Side-chain substitutions in a minibinder against a Streptococcus mobile element protein

The starting design is a 67-residue helical minibinder that lies with its first and third helices against a mobile element protein from Streptococcus. The target sequence used here may be a single domain of that protein.

Target sequence: MQINYTTKANHLTIHSRRLIERWKLEGKSNREMVFLLGKAPQTIHNEIKHGTLLQCLGKGRFKKIYSADYAQMIYETNQKLSVKESTLTKELK

Starting design: SEAERRSILEGQYQLLRLWRAIRAARSMSPADRRRFHRGVRRAVRVLTVKYPQFATLFLELAAMASQ

The predicted pose of the binder on its target:
């Protein structure tokens, strides 16, 4: 049986994104997540970069947190998100 | 920069809220879905002005809702 945990090597599913979300909360490193998901290091790096949003922790404190829902939304709104060399990075406003 | 952070938080919240609503709308009747899609277009007009840093994402969400 040919098991394809995601569609292609550079695509993540919502299920993989929820694992990344949990693993980030548990303190796993990017390197560790690369091995667990069997994806290229660049794929994981880009995923976290694009799927990280600002979160209010209360008492006026803020932190950048990886969100599986946010990451999935970014993927769905631009299925070519990474093709334009991380457009958000170049055109960040 | 505190105002900028608050705007980012609010914009991100609205993006996720809209995205979740669009996904949930797939189970609506055709008539309800048409009304929902019109509502999305109206909301996106306001949201793109209020959160210009997210305008492209709001427009992509509106396009998704039209399908």
């Amino acid at each position: 049986m040919q098991i394809n945990y995601t569609t292609k090597a550079n695509h993540l599913t919502i299920h993989s994104r929820r694992l990344i979300e949990r693993w980030k909360l548990e303190g796993k490193s990017n390197r560790e997540m690369v091995f667990l998901l069997g994806k290229a290091p660049q794929t994981i790096h880009n995923e976290i970069k694009h799927g990280t949003l600002l979160q209010c922790l209360g008492k006026g404190r803020f932190k950048k947190i990886y969100s599986a829902d946010y990451a999935q939304m970014i993927y769905e709104t631009n299925q070519k998100l990474s093709v334009k060399e991380s457009t958000l990075t170049k055109e960040l406003k | 920069s505190e105002a900028e952070r608050r705007s980012i938080l609010e914009g991100q919240y609205q993006l996720l809220r809209l995205w979740r609503a669009i996904r949930a709308a797939r189970s609506m009747s055709p008539a309800d879905r048409r009304r929902f899609h019109r509502g999305v277009r109206r909301a996106v007009r306001v949201l793109t002005v209020k959160y210009p840093q997210f305008a492209t994402l709001f427009l992509e969400l509106a396009a998704m809702a039209s399908q």

All structures and binding outcomes below come from computational prediction, not from measurement.

The early part of binder helix 1 covers the target's strands. Binder R5, I8 and L9 gather around target L54, with R5 and L9 also reaching target F62, and binder Q12 hydrogen bonds to the backbone of L54. Further along, binder L15, L16, W19, R20 and R23 meet a target helix between D69 and E76. From binder helix 3, L57, E60, L61 and M64 rest on the same target helix around T77. Each design below is built on the best one so far, the incumbent, and compared with it. Substitutions always refer to the binder.

1. E60A, in helix 3, is computed to be favorable. The glutamate lies against target T77, and the alanine keeps that contact while adding target L81. Binder L59 also picks up target L92. A small nonpolar side chain probably suits this partly hydrophobic patch better than a carboxylate that needs to stay hydrated. A60 is carried forward.

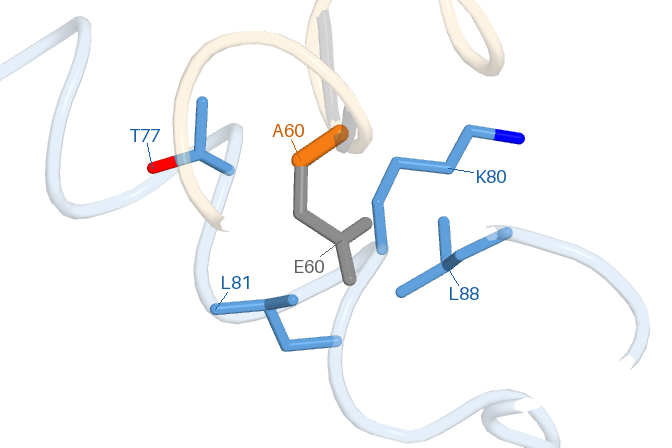
E60A beside target T77, K80, L81 and L88, with the old binder laid onto the new pose, the old side chain in gray, the new one in orange and target residues in blue. The close-ups each come from a single predicted structure, whose polar contacts are dashed; a bond that most other predictions lack is treated as absent in the text.

2. L16V, in helix 1, is also computed to be favorable. Leucine touches target D69 and Y70, whereas valine touches only Y70. Elsewhere, binder E2 comes against target F62 and binder A60 against target K80. The shorter side chain may let both helices settle more comfortably while drawing nonpolar bulk away from the aspartate. The incumbent now carries E60A and L16V.

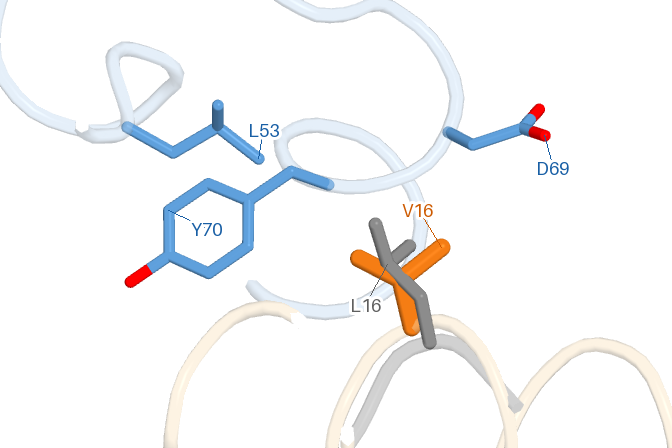
L16V with target L53, D69 and Y70.

3. For R6F, the computed effect is neutral. The arginine only grazes target F62, while phenylalanine sits against both C56 and F62. However, binder R45 loses a hydrogen bond to the backbone of target L92, and binder A60 parts from target K80. These changes may cancel, or each may matter little. The incumbent stays.

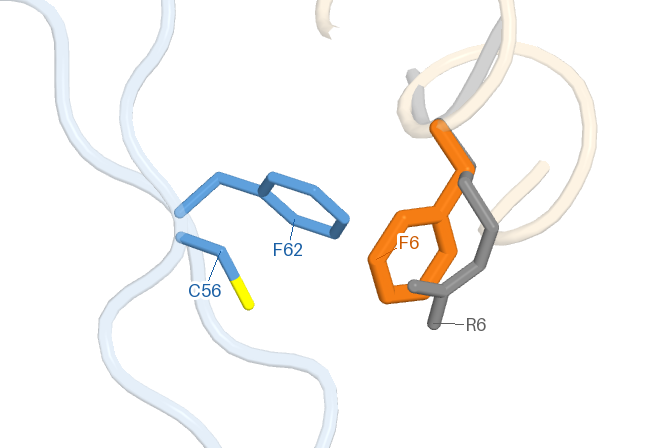
R6F with target C56 and F62.

4. R41Y, in helix 2, makes no appreciable difference to the prediction. The arginine hardly reaches target E91, and tyrosine finds no stable partner, as one would expect outside the main interface. Binder R45 and A60 lose the same contacts as in design 3, which suggests that neither contact carries much weight. The substitution is not kept.

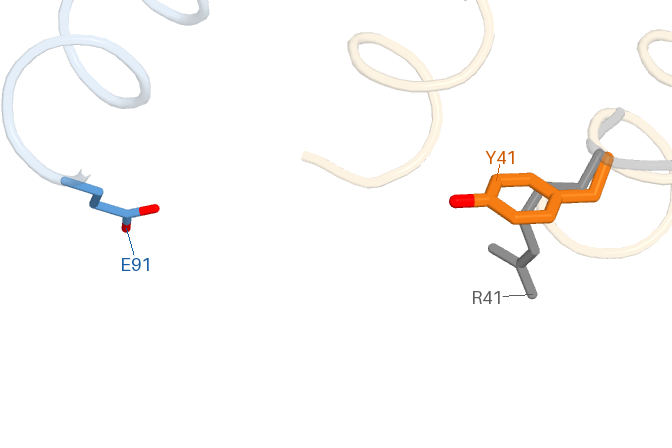
R41Y with target E91.

5. R5L and W19L together are computed to be strongly unfavorable. In the incumbent, binder R5 lies across target L54 and F62, while binder W19 spans target D69, Q72, M73 and E76 and hydrogen bonds to E76. The variant cannot be placed reliably on the target, so it has no new contacts to read. Leucine lacks both the broad ring and the NH donor of tryptophan, a plausible cause, but the two substitutions are not separated here. Both are dropped.

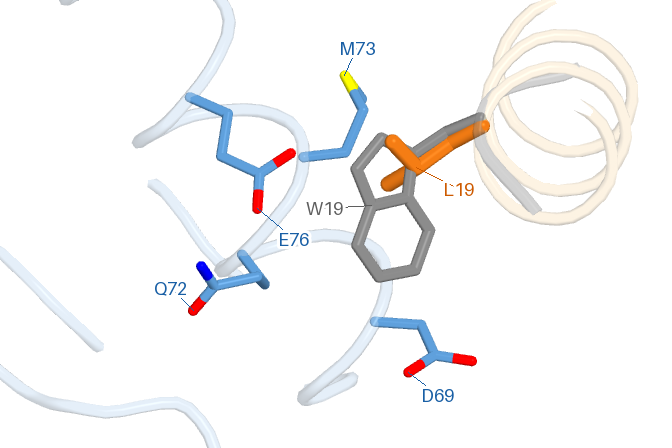
W19L with target D69, Q72, M73 and E76, the variant laid onto the earlier design's pose.

6. M64R is computed to be highly unfavorable and is set aside. Methionine lies along target E76, T77 and K80. Arginine forms a salt bridge with E76, but leaves T77 and brings its positive charge close to K80. Although binder L61 gains target M73, binder A60 loses target K80 and L81, and binder A63 loses K80 too. Repulsion and loosened packing along helix 3 appear to cost more than the ion pair returns.

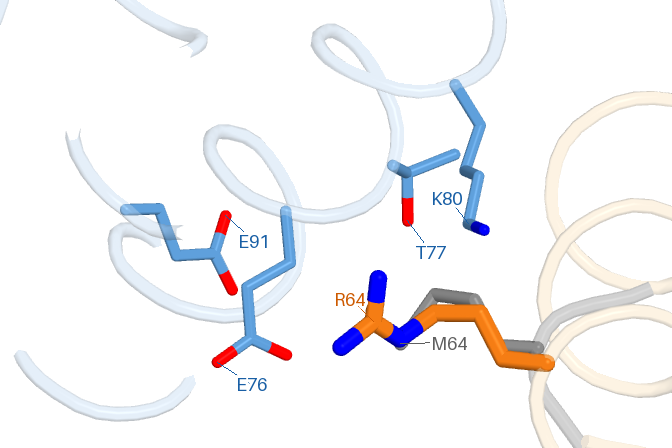
M64R with target E76, T77, K80 and E91.

7. Pairing R5V with S66K gives a strongly unfavorable computed result. Valine still touches target F62 but no longer reaches L54, and at binder position 66 a hydrogen bond to target E91 becomes a salt bridge. Binder E2 loses target F62, binder Q12 loses target Y70, and the binder R45 hydrogen bond goes. A short, branched residue with low helix propensity may cover the strands poorly, though a cost from the lysine cannot be excluded. Neither is kept.

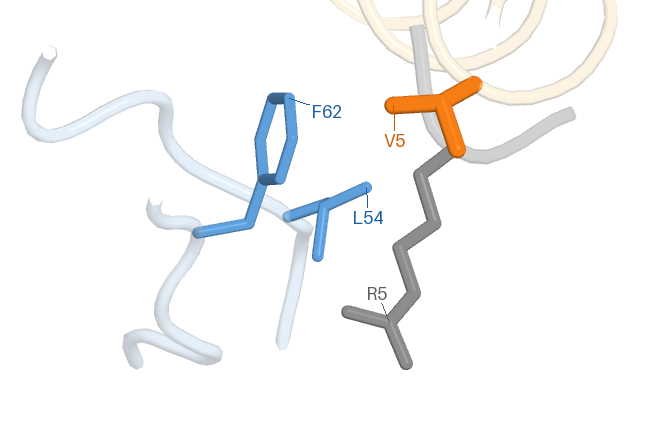
R5V with target L54 and F62.

8. Q12F is computed to be very unfavorable. The incumbent's glutamine fits against target L53 and Y70 and hydrogen bonds to the backbone of L54. With phenylalanine, no trustworthy pose emerges. An amide can satisfy a polar backbone group on a strand, whereas a phenyl ring cannot and needs more room, so either feature could explain the result. Q12 stays.

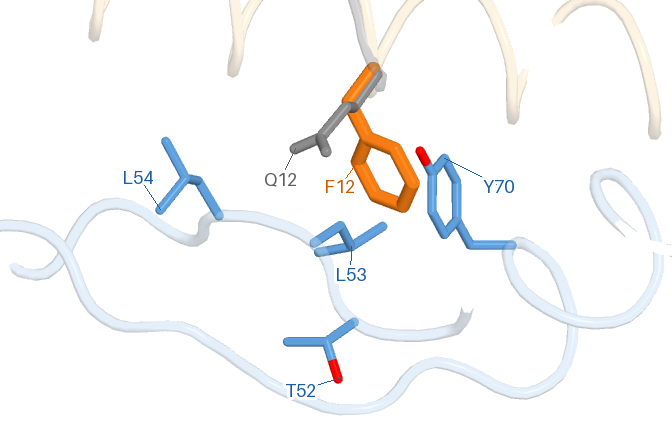
Q12F with target T52, L53, L54 and Y70, the variant superimposed on the earlier design's pose.

9. The design with R5F and W19K is computed to be strongly unfavorable. Its position on the target is uncertain, so what becomes of the contacts from binder R5 to the strands and binder W19 to the target helix is unknown. Lysine might seem suited to target D69 and E76, but a thin, charged chain is probably a poor stand-in for a ring that also covers target M73. This design alone cannot divide the cost between the substitutions, and the incumbent stands.

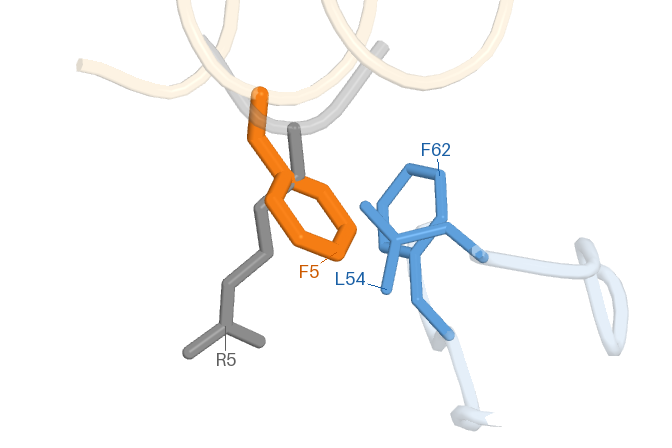
R5F with target L54 and F62, the variant laid onto the earlier design's pose.

10. L15V comes out as highly unfavorable in the computation. Leucine rests on target M73, and the valine variant has no dependable pose. Valine may be too short to reach the methionine, or its branching may disturb the helix here. The same exchange is favorable one residue along, so shortening has to be judged position by position. L15 is retained.

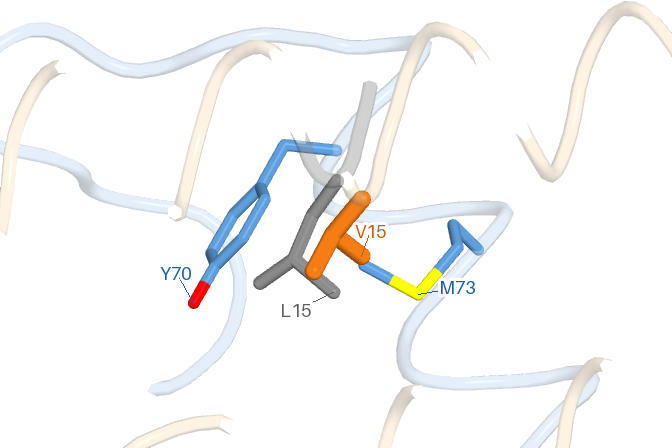
L15V with target Y70 and M73.

11. L15Q is likewise computed to be strongly unfavorable and is discarded. Glutamine still contacts target M73, and the only loss is between binder A60 and target K80, which neutral designs lose as well. The contacts therefore do not explain the result. Taken with L15V, it suggests that this position needs both the reach and the nonpolar character of leucine.

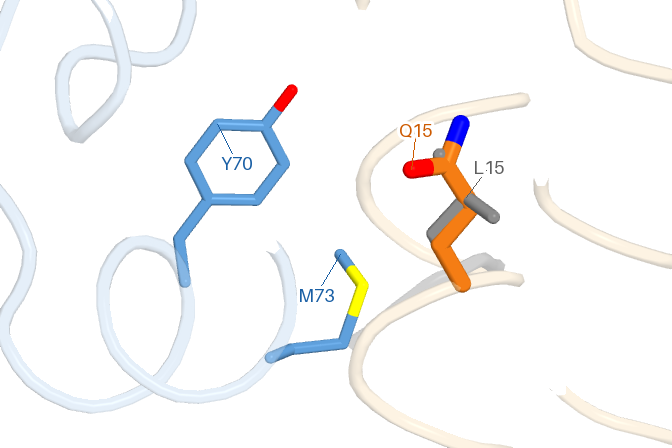
L15Q with target Y70 and M73.

12. With L57F and A63L, the computed outcome is very unfavorable. Binder L57 sits against target I74 and T77 in the incumbent, and binder A63 against target K80, but the variant cannot be positioned with confidence. Both substitutions add bulk to the contact face of helix 3 and could hold it off the target. Either or both may be responsible, and neither is kept.

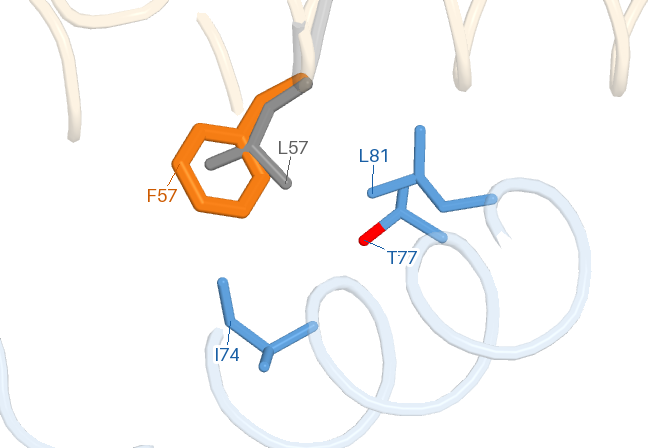
L57F with target I74, T77 and L81, the variant superimposed on the earlier design's pose.

13. A60Y is computed to be strongly unfavorable. Alanine nestles among target T77, K80 and L81, while tyrosine leaves the complex without a reliable arrangement. Since alanine also fares better than glutamate, the simplest inference is that the helices approach too closely here for a large side chain. A60 remains.

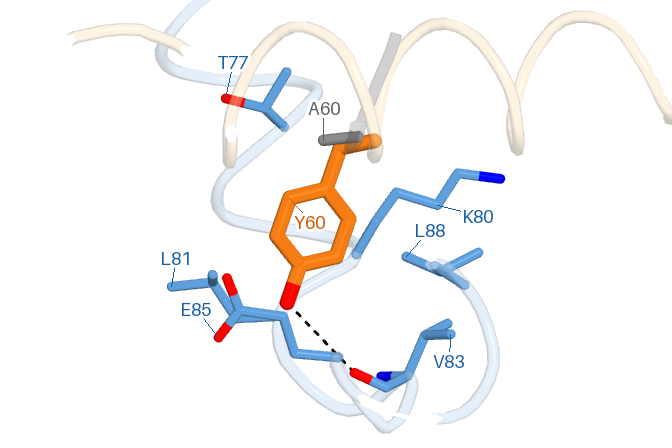
A60Y with target T77, K80, L81, V83, E85 and L88.

14. A63E is computed to be neutral. Alanine contacts target K80, and glutamate only brushes it, forming no salt bridge despite the opposite charge. Binder R45 and L59 lose their contacts with target L92, and binder A60 loses K80. The position seems tolerant of a polar residue, but a nearby complementary charge brings no automatic gain. The incumbent is unchanged.

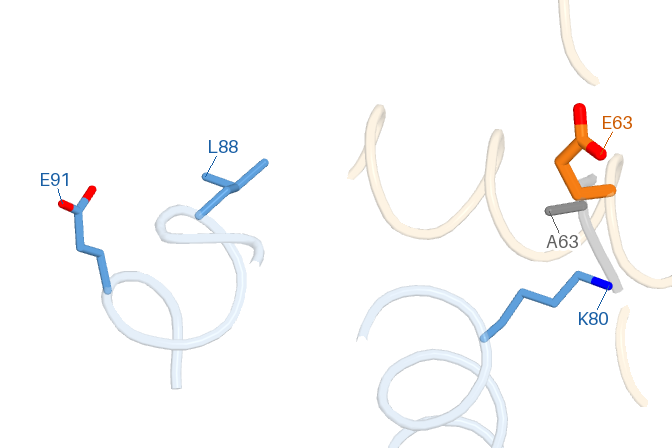
A63E with target K80, L88 and E91.

15. Combining R5W with Q12L is computed to be highly unfavorable. No credible pose replaces the one in which binder R5 covers target L54 and F62 and binder Q12 bonds to the L54 backbone. Leucine is close to glutamine in size but cannot make that hydrogen bond, which fits the reading of Q12F. The bulky tryptophan may also contribute, and both substitutions are dropped.

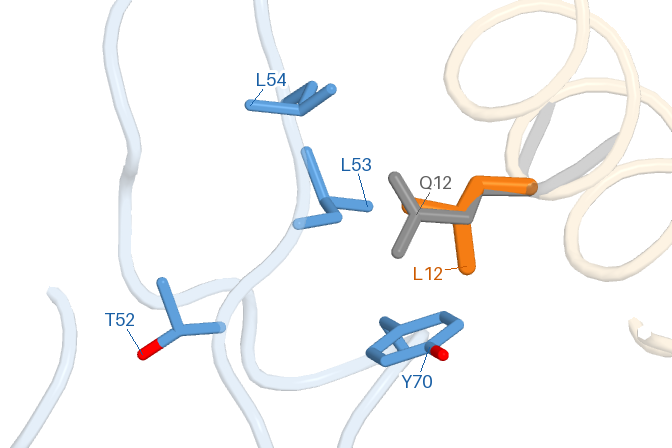
Q12L with target T52, L53, L54 and Y70, the variant laid onto the earlier design's pose.

16. I8F has a strongly unfavorable computed effect. Isoleucine packs against target L54, whereas the larger phenylalanine scarcely meets it. The contacts of binder R45 and L59 with target L92, and of binder A60 with target K80, also vanish, but they do so in neutral design 14 too. That points to a poor fit at L54, where shape seems to matter as well as hydrophobicity. I8 stays.

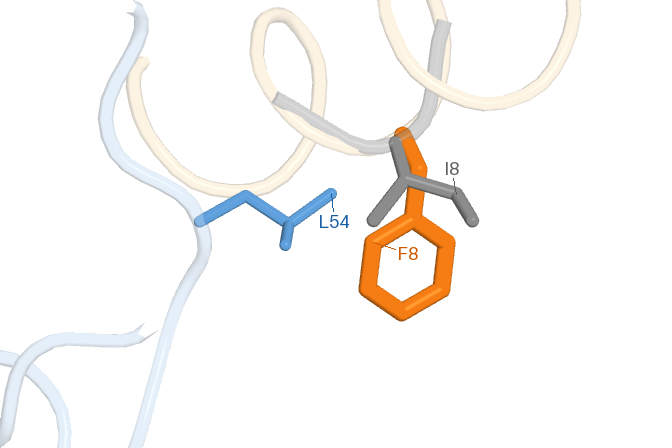
I8F with target L54.

17. R41A with A63S leaves the computed outcome about the same. Binder position 41 gives up its marginal contact with target E91, and serine only skims target K80, where alanine made fuller contact. Binder R45 and A60 again lose target L92 and K80, respectively. This agrees with designs 4 and 14 in suggesting that both positions are peripheral. Neither substitution is carried forward.

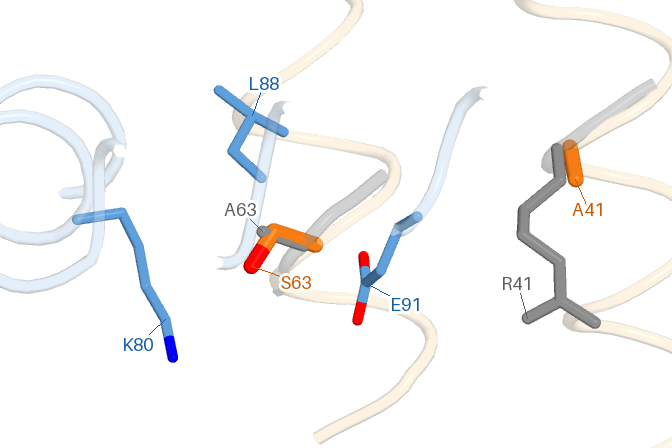
A63S and R41A with target K80, L88 and E91.

18. R6L together with L9A is computed to be favorable. Leucine at binder position 6 settles against target F62, which arginine only grazed. Alanine at position 9 keeps target L54 and F62 but gives up Q55 and C56. Binder Q12 gains a hydrogen bond to target Y70, while the same three outlying contacts go as in design 14. Less bulk at 9 and a nonpolar side chain at 6 may seat helix 1 better on the strands, though neither can be credited alone. Both join the incumbent.

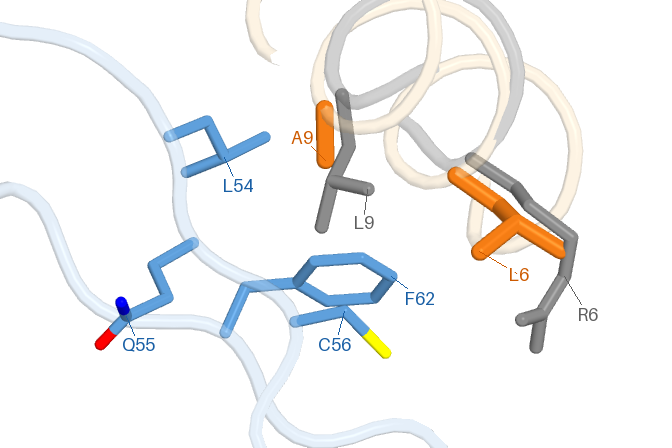
L9A and R6L with target L54, Q55, C56 and F62.

19. R5F with R20K is computed to be neutral. Phenylalanine covers target L54 and F62 as arginine does, and lysine keeps the salt bridge to target D69 while also packing against it. Binder position 5 therefore seems to supply packing surface more than charge. This also makes W19K the likelier cause in design 9, although the neighboring binder residues have changed since then. The incumbent is kept.

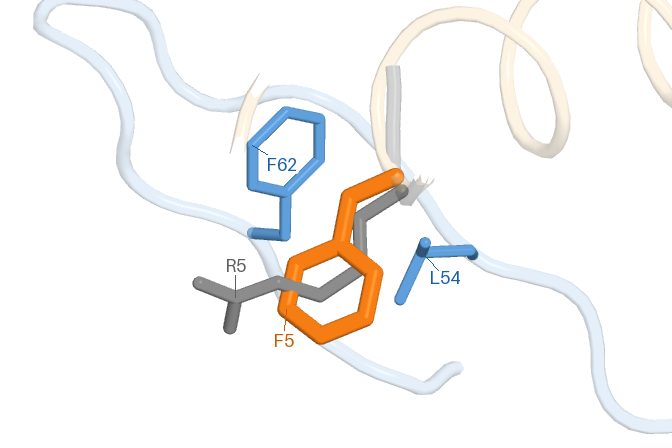
R5F with target L54 and F62.

The best of the series is design 18, which carries R6L, L9A, L16V and E60A. It is computed to be far more favorable than the starting design, and its interface is predicted with confidence.

Final design: SEAERLSIAEGQYQLVRLWRAIRAARSMSPADRRRFHRGVRRAVRVLTVKYPQFATLFLALAAMASQ

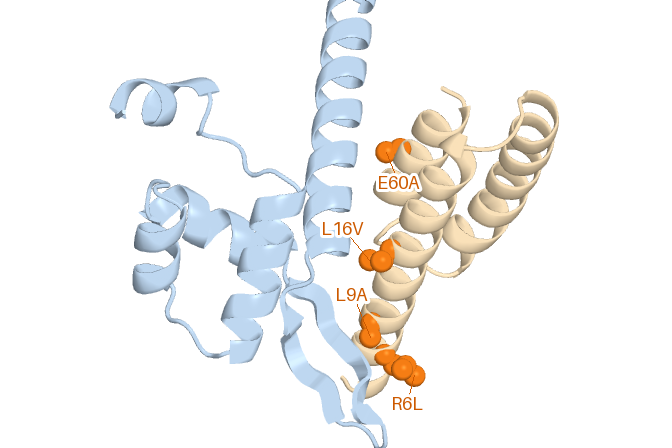
The whole final complex, with the target in pale blue, the binder in pale orange and the side chains that differ from the start as orange spheres.

On the target's strands, the predictions favor well-fitted cover for L54 and F62. In the binder, that means isoleucine at 8, leucine at 6 paired with alanine at 9, and a side chain at 5 that spans both target residues, such as arginine or phenylalanine. Next to this patch they favor glutamine at binder position 12, whose amide hydrogen bonds to the target's L54 backbone and to Y70.

Along the target helix, the favored binder has leucine at 15 against M73, a compact valine at 16 against Y70, tryptophan at 19 reaching from D69 to E76, and a positive residue at 20 opposite D69. The evidence for positions 19 and 20 comes only from paired substitutions. Binder helix 3 does best with alanine at 60, flanked by the nonpolar L57 and M64, while position 41, and position 63 when given serine or glutamate, make little difference.

The predictions argue against aromatic rings at binder positions 8, 12 and 60, a shorter or polar residue at 15, enlarging 57 and 63 together, and a positive charge at 64 beside target K80. Across this series, predicted binding improves in designs that trim side chains while preserving the central packing and hydrogen bonds, and neither design that adds a salt bridge comes out ahead.